Designing a nanobody against a putative Se/S carrier protein-like domain

The starting design is a nanobody that rests all three of its binding loops, the CDRs, on the strands and loops of its target, a putative Se/S carrier protein-like domain-containing protein from Ligilactobacillus salivarius. All structures and outcomes here are computed, and none has been measured.

Target sequence: MKKQPFTMIVFNSTHAAIEASEILKNNKQVNRIVNTPGKIENGCGLSIYVNDTNIDKITEPIQSFFDDKKVKAIYSGEKEGLSRSYTLVKEI

Starting nanobody: QVQLQESGGGLVQAGGSLRLSCAASGTRLGFYDIGWYRQAPGKQREWVAGIDTEGDTYYADFVKGRFTISRDNAKNTVFLQMNSLKPEDTAVYYCNRVEDDLLTPSGPWGKGTQVTVSS

The predicted pose of the binder on its target:
Amino acid sequence: MKKQPFTMIVFNSTHAAIEASEILKNNKQVNRIVNTPGKIENGCGLSIYVNDTNIDKITEPIQSFFDDKKVKAIYSGEKEGLSRSYTLVKEI
Amino acid sequence: QVQLQESGGGLVQAGGSLRLSCAASGTRLGFYDIGWYRQAPGKQREWVAGIDTEGDTYYADFVKGRFTISRDNAKNTVFLQMNSLKPEDTAVYYCNRVEDDLLTPSGPWGKGTQVTVSS
Repeated sequence: MKKQPFTMIVFNSTHAAIEASEILKNNKQVNRIVNTPGKIENGCGLSIYVNDTNIDKITEPIQSFFDDKKVKAIYSGEKEGLSRSYTLVKEI
Repeated sequence: QVQLQESGGGLVQAGGSLRLSCAASGTRLGFYDIGWYRQAPGKQREWVAGIDTEGDTYYADFVKGRFTISRDNAKNTVFLQMNSLKPEDTAVYYCNRVEDDLLTPSGPWGKGTQVTVSS
């Protein structure tokens, strides 16, 4: 059974998630916007999903979003078939 | 305020094809995993197919390669192409957004679209 690791960045607003996603794309980081699963966060509702585990590399282009408290949390996770698991890495 | 509308059902002879559509308002389907489900009279609603946010697709064993799920995020719509239909495929078909498990939809449910396959 194939496990696929990922990083999820949770944002405080939908606008922040959309803006950050575009910055990451302009820096050649493949990402997509997804709904934030209710089981890991209550609130804002959008996150960025990245099929990469190098968190420092992923977040470098959007460091200002952390400084400005536009990011709420970072999760690492694994997708296996029909399910995903999440582990909190950092809360901002 | 979230509304899901299924369409494309009808009466078809065994071996025929139908294409179902799931259109949404009040939500962006592309941000979610999406599932198709069906419910025959007197039976529990069962999962048929799913598509995740990466575009990977998943199918119940009884589909046996006969159904194809797809999505068009620009139109905020998900589709189920059903080929080689059998009388046992007769059911009301629903789509739904998935939060945690493709087998467990979040609701709310639409009205569904009736598929009737005659032998």

Numbering is sequential along each chain, with no antibody scheme. In the binder's CDR1, Phe31 lies along the target strand spanning Ile33 to Asn35, and Asp33 forms a salt bridge with target Arg84. In CDR2, Asp52 and Asp56 pair with target Lys79, and Glu54 with target Arg32. CDR3 reaches target Lys39 and Leu82. Each step mutates the parent, meaning the best design so far.

Step 1. What happens with F31Y+D52E+D100N? Binder Phe31 packs against target Ile33, Val34, Asn35 and Leu46 and shares a backbone hydrogen bond with that asparagine. Binder Asp52 pairs with target Lys79, and Asp100 rests on target Lys39.

Prediction: The design ranks lower, so the parent stays. Tyr31 and Asn100 keep the old contacts, and the longer Glu52 reaches target Arg84 as well as Lys79. The contacts do not explain the decline.

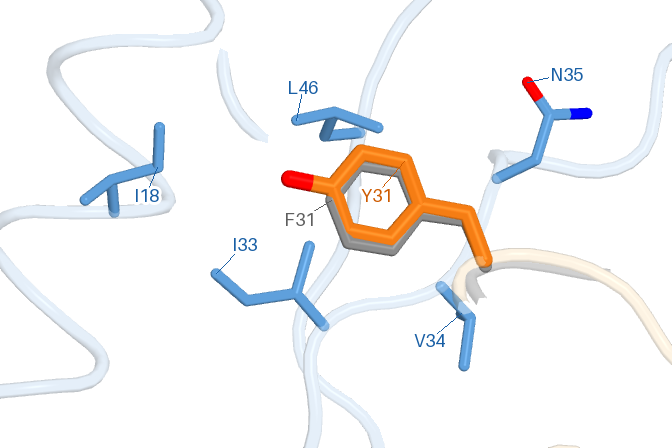
F31Y beside target Ile33, Val34, Asn35 and Leu46, with the old side chain gray, the new one orange and target residues blue. These views use one predicted model apiece and draw its polar contacts as dashes; a bond that most other predictions lack is treated as absent in the text.

Step 2. How does G30D+F31Y+Y32D+T53F fare? Binder Gly30 grazes target Ile33, Phe31 lies along the strand, and Tyr32 hydrogen-bonds to target Asn35. In CDR2, Thr53 hydrogen-bonds to target Arg32 and touches Val34.

Prediction: Predicted affinity increases, and this becomes the parent. Asp30 makes little contact, while Tyr31 and Asp32 preserve their predecessors' interactions. Phe53 keeps a backbone bond to target Arg32 and spreads over Arg32, Val34, Tyr49 and Arg84, although binder Glu54 loses its salt bridge. An aromatic ring plausibly suits this patch of hydrophobic and arginine side chains, but the four mutations share the credit.

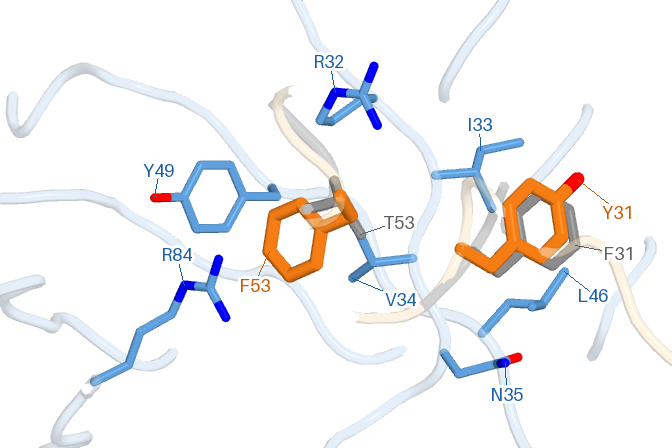
F31Y and T53F with target Arg32, Ile33, Val34, Asn35, Leu46, Tyr49 and Arg84.

Step 3. What does L102G do? Leu102, in the binder's CDR3, packs against target Leu82.

Prediction: The ranking is about the same, and the parent is kept. Gly102 only brushes target Leu82, which suggests that leucine's contact contributes little here.

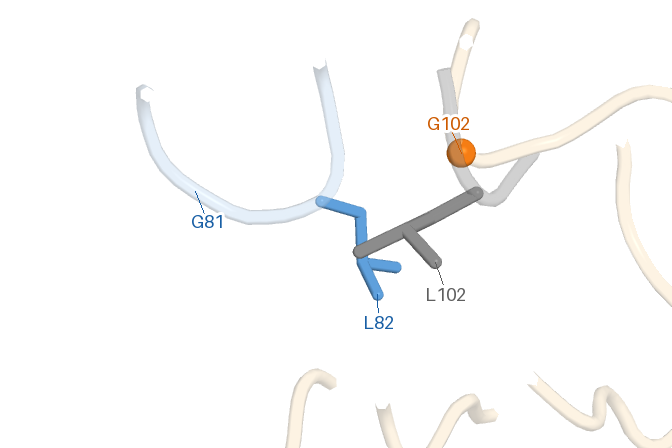
L102G near target Gly81 and Leu82.

Step 4. What about D30S+Y58N+D101K? Binder Asp30 skims target Arg32 and Ile33. Binder Tyr58 covers target Gly81 and Leu82 and hydrogen-bonds to the glycine's backbone, while Asp101 has no lasting contact.

Prediction: Predicted affinity is essentially unchanged, so the parent stands. Ser30 stays peripheral, Asn58 retains only target Leu82, and Lys101 gains packing on target Ser83. Losses and gains may cancel.

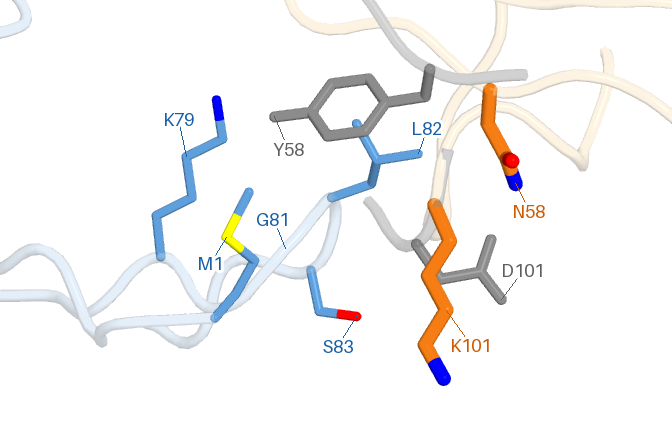
Y58N and D101K with target Lys79, Gly81, Leu82 and Ser83.

Step 5. Where does D56N+Y58P+D100S+L103G lead? Binder Asp56 pairs with target Lys79, and Tyr58 covers target Gly81 and Leu82. Binder Asp100 touches target Lys39 and bonds backbone to backbone with target Arg84, while Leu103 has no regular partner.

Prediction: The design ranks much lower and is dropped. Asn56 loses the salt bridge, Pro58 loses target Gly81, and Ser100 trades target Lys39 for Tyr86. Removing two acids near lysines may hurt, as may a proline that constrains the backbone, but the effects cannot be separated.

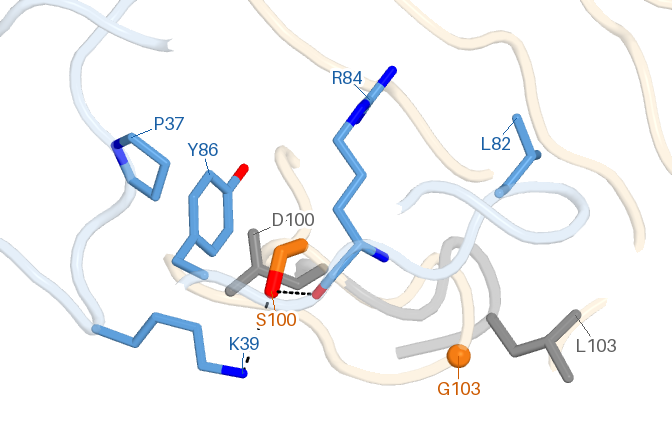
D100S and L103G with target Pro37, Lys39, Leu82, Arg84 and Tyr86.

Step 6. What is the effect of D33S? The binder's Asp33 forms a salt bridge with target Arg84.

Prediction: This mutation is predicted to diminish binding sharply, and the parent remains. Ser33, short and neutral, finds no stable contact. Binder Glu54 picks up target Arg84, yet apparently cannot replace an acid at position 33.

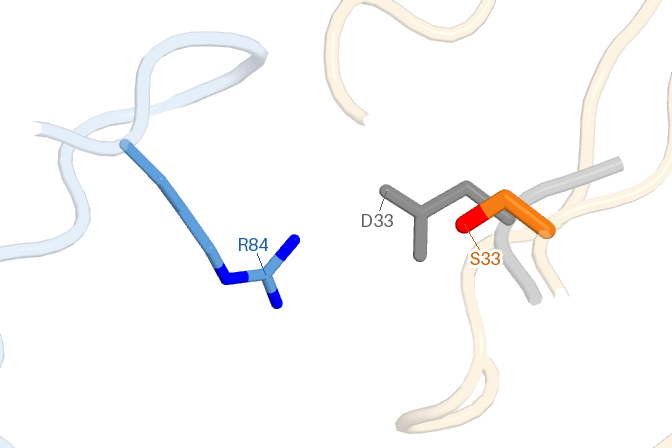
D33S beside target Arg84.

Step 7. How does T27S+D30R+F53T compare? Binder Thr27 hydrogen-bonds to target Asn35, Asp30 sits at the rim, and Phe53 covers target Arg32, Val34, Tyr49 and Arg84.

Prediction: Predicted affinity decreases, leaving the parent in place. Neither Ser27 nor Arg30 holds on to the target. Thr53 still meets target Arg32 and Val34 but no longer Tyr49 or Arg84. This fits a benefit from the ring, though the bond lost at position 27 could also matter.

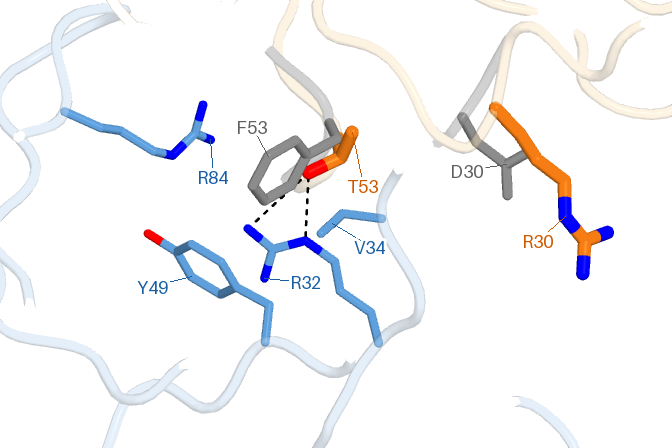
F53T and D30R with target Arg32, Val34, Tyr49 and Arg84.

Step 8. What follows from D52N? The binder's Asp52 is salt-bridged to target Lys79.

Prediction: Predicted affinity is far lower, so the mutation is discarded. Asn52 only grazes target Lys79 and Arg84, and binder Glu54 lets go of target Asn51 and Lys79, pairing with Arg84 instead. Asparagine is nearly the shape of aspartate, so the missing charge is the likely cause.

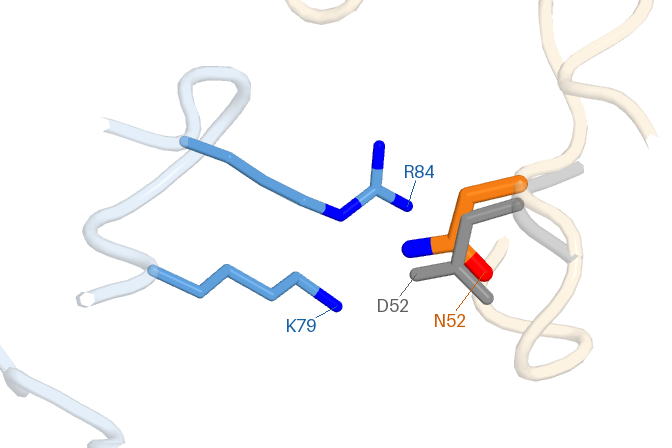
D52N with target Lys79 and Arg84.

Step 9. What happens with F53E+Y58L+L102V? Binder Phe53 covers the patch around target Val34, Tyr58 lies on target Gly81 and Leu82, and Leu102 meets the same leucine.

Prediction: The design ranks far lower and is set aside. No reliable binding arrangement emerges, so new contacts cannot be read. Removing two aromatic rings and placing a charge on a partly hydrophobic patch is one possible explanation.

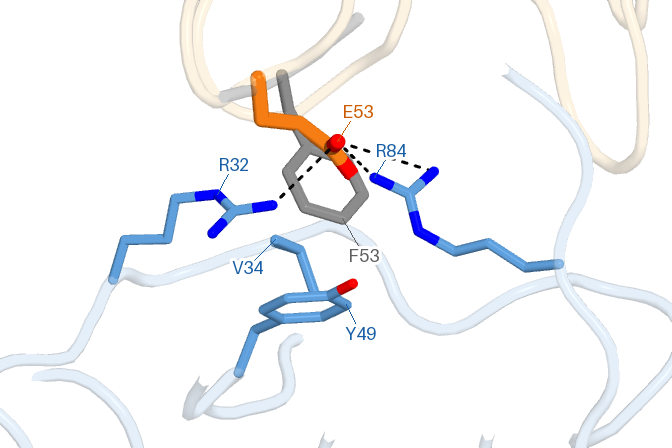
F53E with target Arg32, Val34, Tyr49 and Arg84.

Step 10. And D33N+Y58K+D100N+L103Y? Binder Asp33 pairs with target Arg84, Tyr58 covers target Gly81 and Leu82, and Asp100 meets target Lys39 and the Arg84 backbone. Binder Leu103 makes no consistent contact.

Prediction: Predicted affinity decreases steeply, and the parent is retained. The binder's placement is too uncertain to assign contacts. Losing two acids and adding a lysine probably suits this basic surface poorly, in line with step 6.

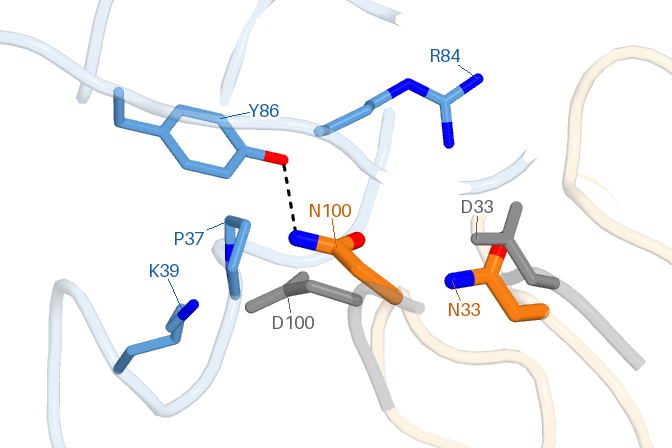
D100N and D33N with target Pro37, Lys39, Arg84 and Tyr86.

Step 11. What comes of D100E+L102G+S106G? In the binder's CDR3, Asp100 touches target Lys39 and the Arg84 backbone, Leu102 packs on target Leu82, and Ser106 has no settled contact.

Prediction: The combination is predicted to boost binding and becomes the parent. Glu100 keeps the charge and backbone bond while extending to target Pro37. Gly102 skims target Leu82 and Ser83, and Gly106 stays clear. The gain comes even though binder Glu54 and Asp56 lose salt bridges to target Lys79. Since L102G alone was neutral, glutamate's reach or a more flexible loop may be responsible.

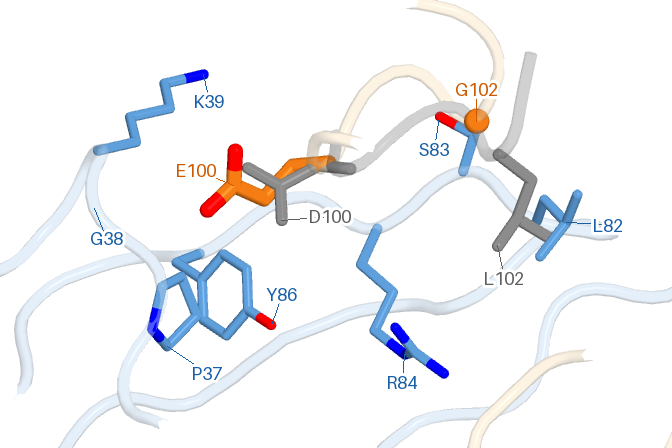
D100E and L102G with target Pro37, Lys39, Leu82, Ser83 and Arg84.

Step 12. How does Y31R+F53R+Y58F+E99I fare? Binder Tyr31 lies on the target strand and Leu46, and Phe53 covers the patch around target Val34. Binder Tyr58 hydrogen-bonds to target Lys79 and Gly81, while Glu99 brushes target Leu82.

Prediction: It ranks much lower, and the parent holds. Arg31 loses packing on target Asn35. Arg53 keeps its backbone bond but packs only on target Val34, with its positive charge close to target Arg84. Phe58 lacks the hydroxyl for hydrogen bonding, and Ile99 remains marginal. Repulsion and lost aromatic packing plausibly both contribute.

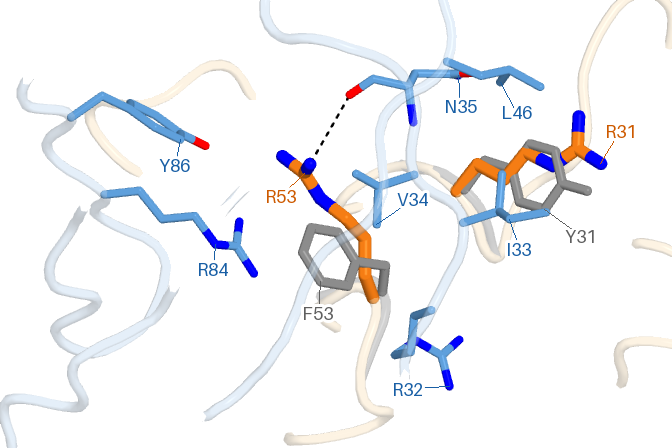
Y31R and F53R with target Arg32, Ile33, Val34, Asn35, Leu46 and Arg84.

Step 13. What does G102I do? The binder's Gly102 makes only glancing contact with target Leu82 and Ser83.

Prediction: Predicted affinity is higher, and Ile102 is carried forward in the new parent. It packs against target Leu82, while binder Glu99 gains target Pro37 and a bond to the Gly38 backbone, and binder Asp101 settles on target Ser83. Isoleucine branches next to the backbone, which may steady CDR3 in a useful shape.

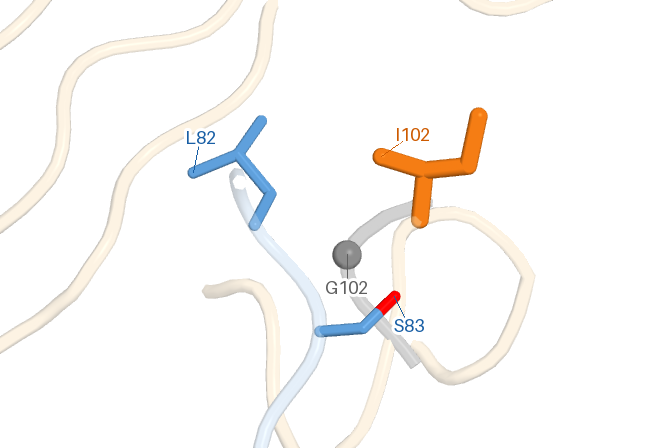
G102I with target Leu82 and Ser83.

Step 14. What about G50K? Gly50, in the binder's CDR2, just brushes target Leu82.

Prediction: Predicted affinity decreases greatly, and the glycine stays. Lys50 hydrogen-bonds to the backbone of target Leu82, but binder Asp33 loses its packing on that residue, and Asp52 its packing on target Lys79. A long, positive side chain probably crowds this spot and disturbs the acids around it.

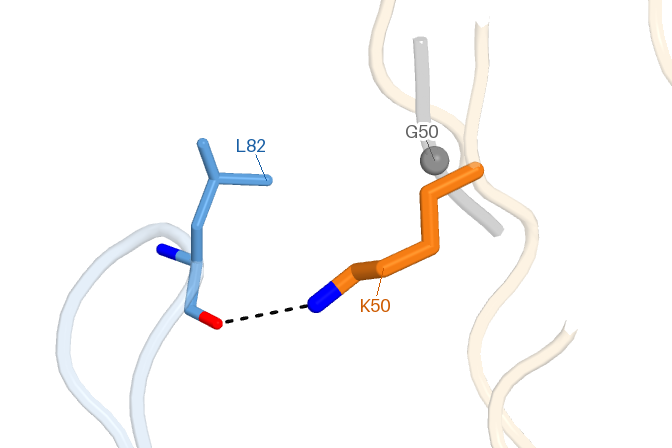
G50K beside target Leu82.

Step 15. What is the effect of I102L? The binder's Ile102 packs against target Leu82.

Prediction: Leucine ranks lower, so isoleucine is kept. Leu102 also meets target Leu82, but binder Asp101 slips off target Ser83. With leucine no better than glycine in step 3, the branching of the side chain seems to matter more than hydrophobicity alone.

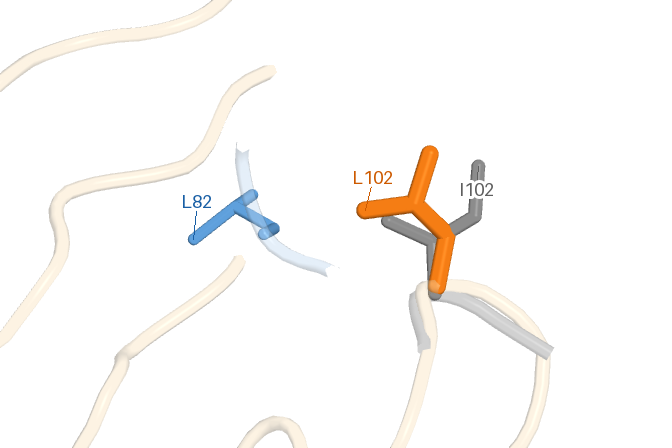
I102L beside target Leu82.

Step 16. Where does D52Y lead? The binder's Asp52 both packs against target Lys79 and forms a salt bridge with it.

Prediction: The mutation is predicted to diminish binding substantially and is not kept. Tyr52 packs on target Lys79, Gly81 and Leu82 and hydrogen-bonds to the backbone from Gly81 to Ser83. However, the salt bridge is gone, and binder Asp33 and Trp47 lose target Leu82. As with asparagine, neutral contacts appear unable to replace the charge.

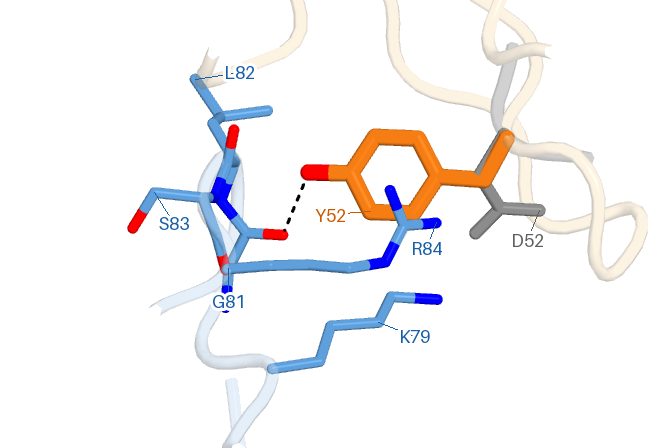
D52Y with target Lys79, Gly81, Leu82, Ser83 and Arg84.

The best design overall comes from step 13 and carries G30D+F31Y+Y32D+T53F+D100E+L102I+S106G. It ranks far higher than the start, and its interface is predicted with confidence.

Final nanobody: QVQLQESGGGLVQAGGSLRLSCAASGTRLDYDDIGWYRQAPGKQREWVAGIDFEGDTYYADFVKGRFTISRDNAKNTVFLQMNSLKPEDTAVYYCNRVEEDILTPGGPWGKGTQVTVSS

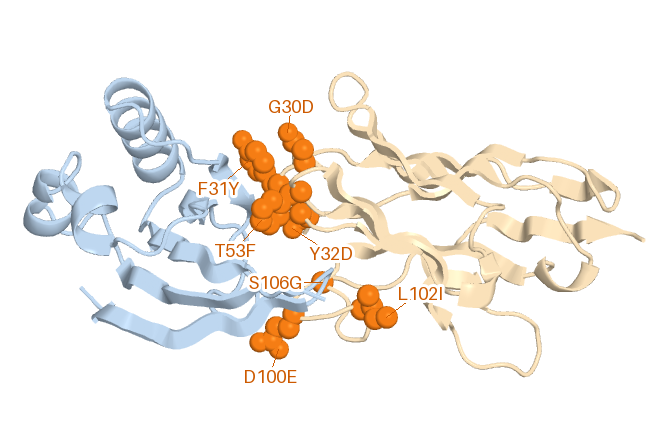
The whole final complex, with the target pale blue, the binder pale orange and side chains that differ from the start as orange spheres.

For this target, the predictions favor acids placed against its basic residues. The clearest cases are binder Asp33 facing target Arg84 and Asp52 facing target Lys79. Binder Glu100, which in the final design pairs with target Lys39 and bonds to the Arg84 backbone, fits the pattern but never changes alone.

They also favor aromatic rings at binder position 31, along target Ile33 to Asn35 and Leu46, and at position 53, over target Arg32, Val34, Tyr49 and Arg84, though this evidence comes from combined mutations. Binder Thr27 and Asp32 add hydrogen bonds to target Asn35. Target Leu82 is best surrounded by binder Asp33, framework Trp47, Tyr58 and Ile102, with a glycine at position 50 leaving room.

The predictions argue against neutralizing binder position 33 or 52, putting lysine at 50 and, less certainly, replacing the rings at 31 and 53 with charged side chains. Extra contacts do not appear to repay the loss of a well-placed salt bridge.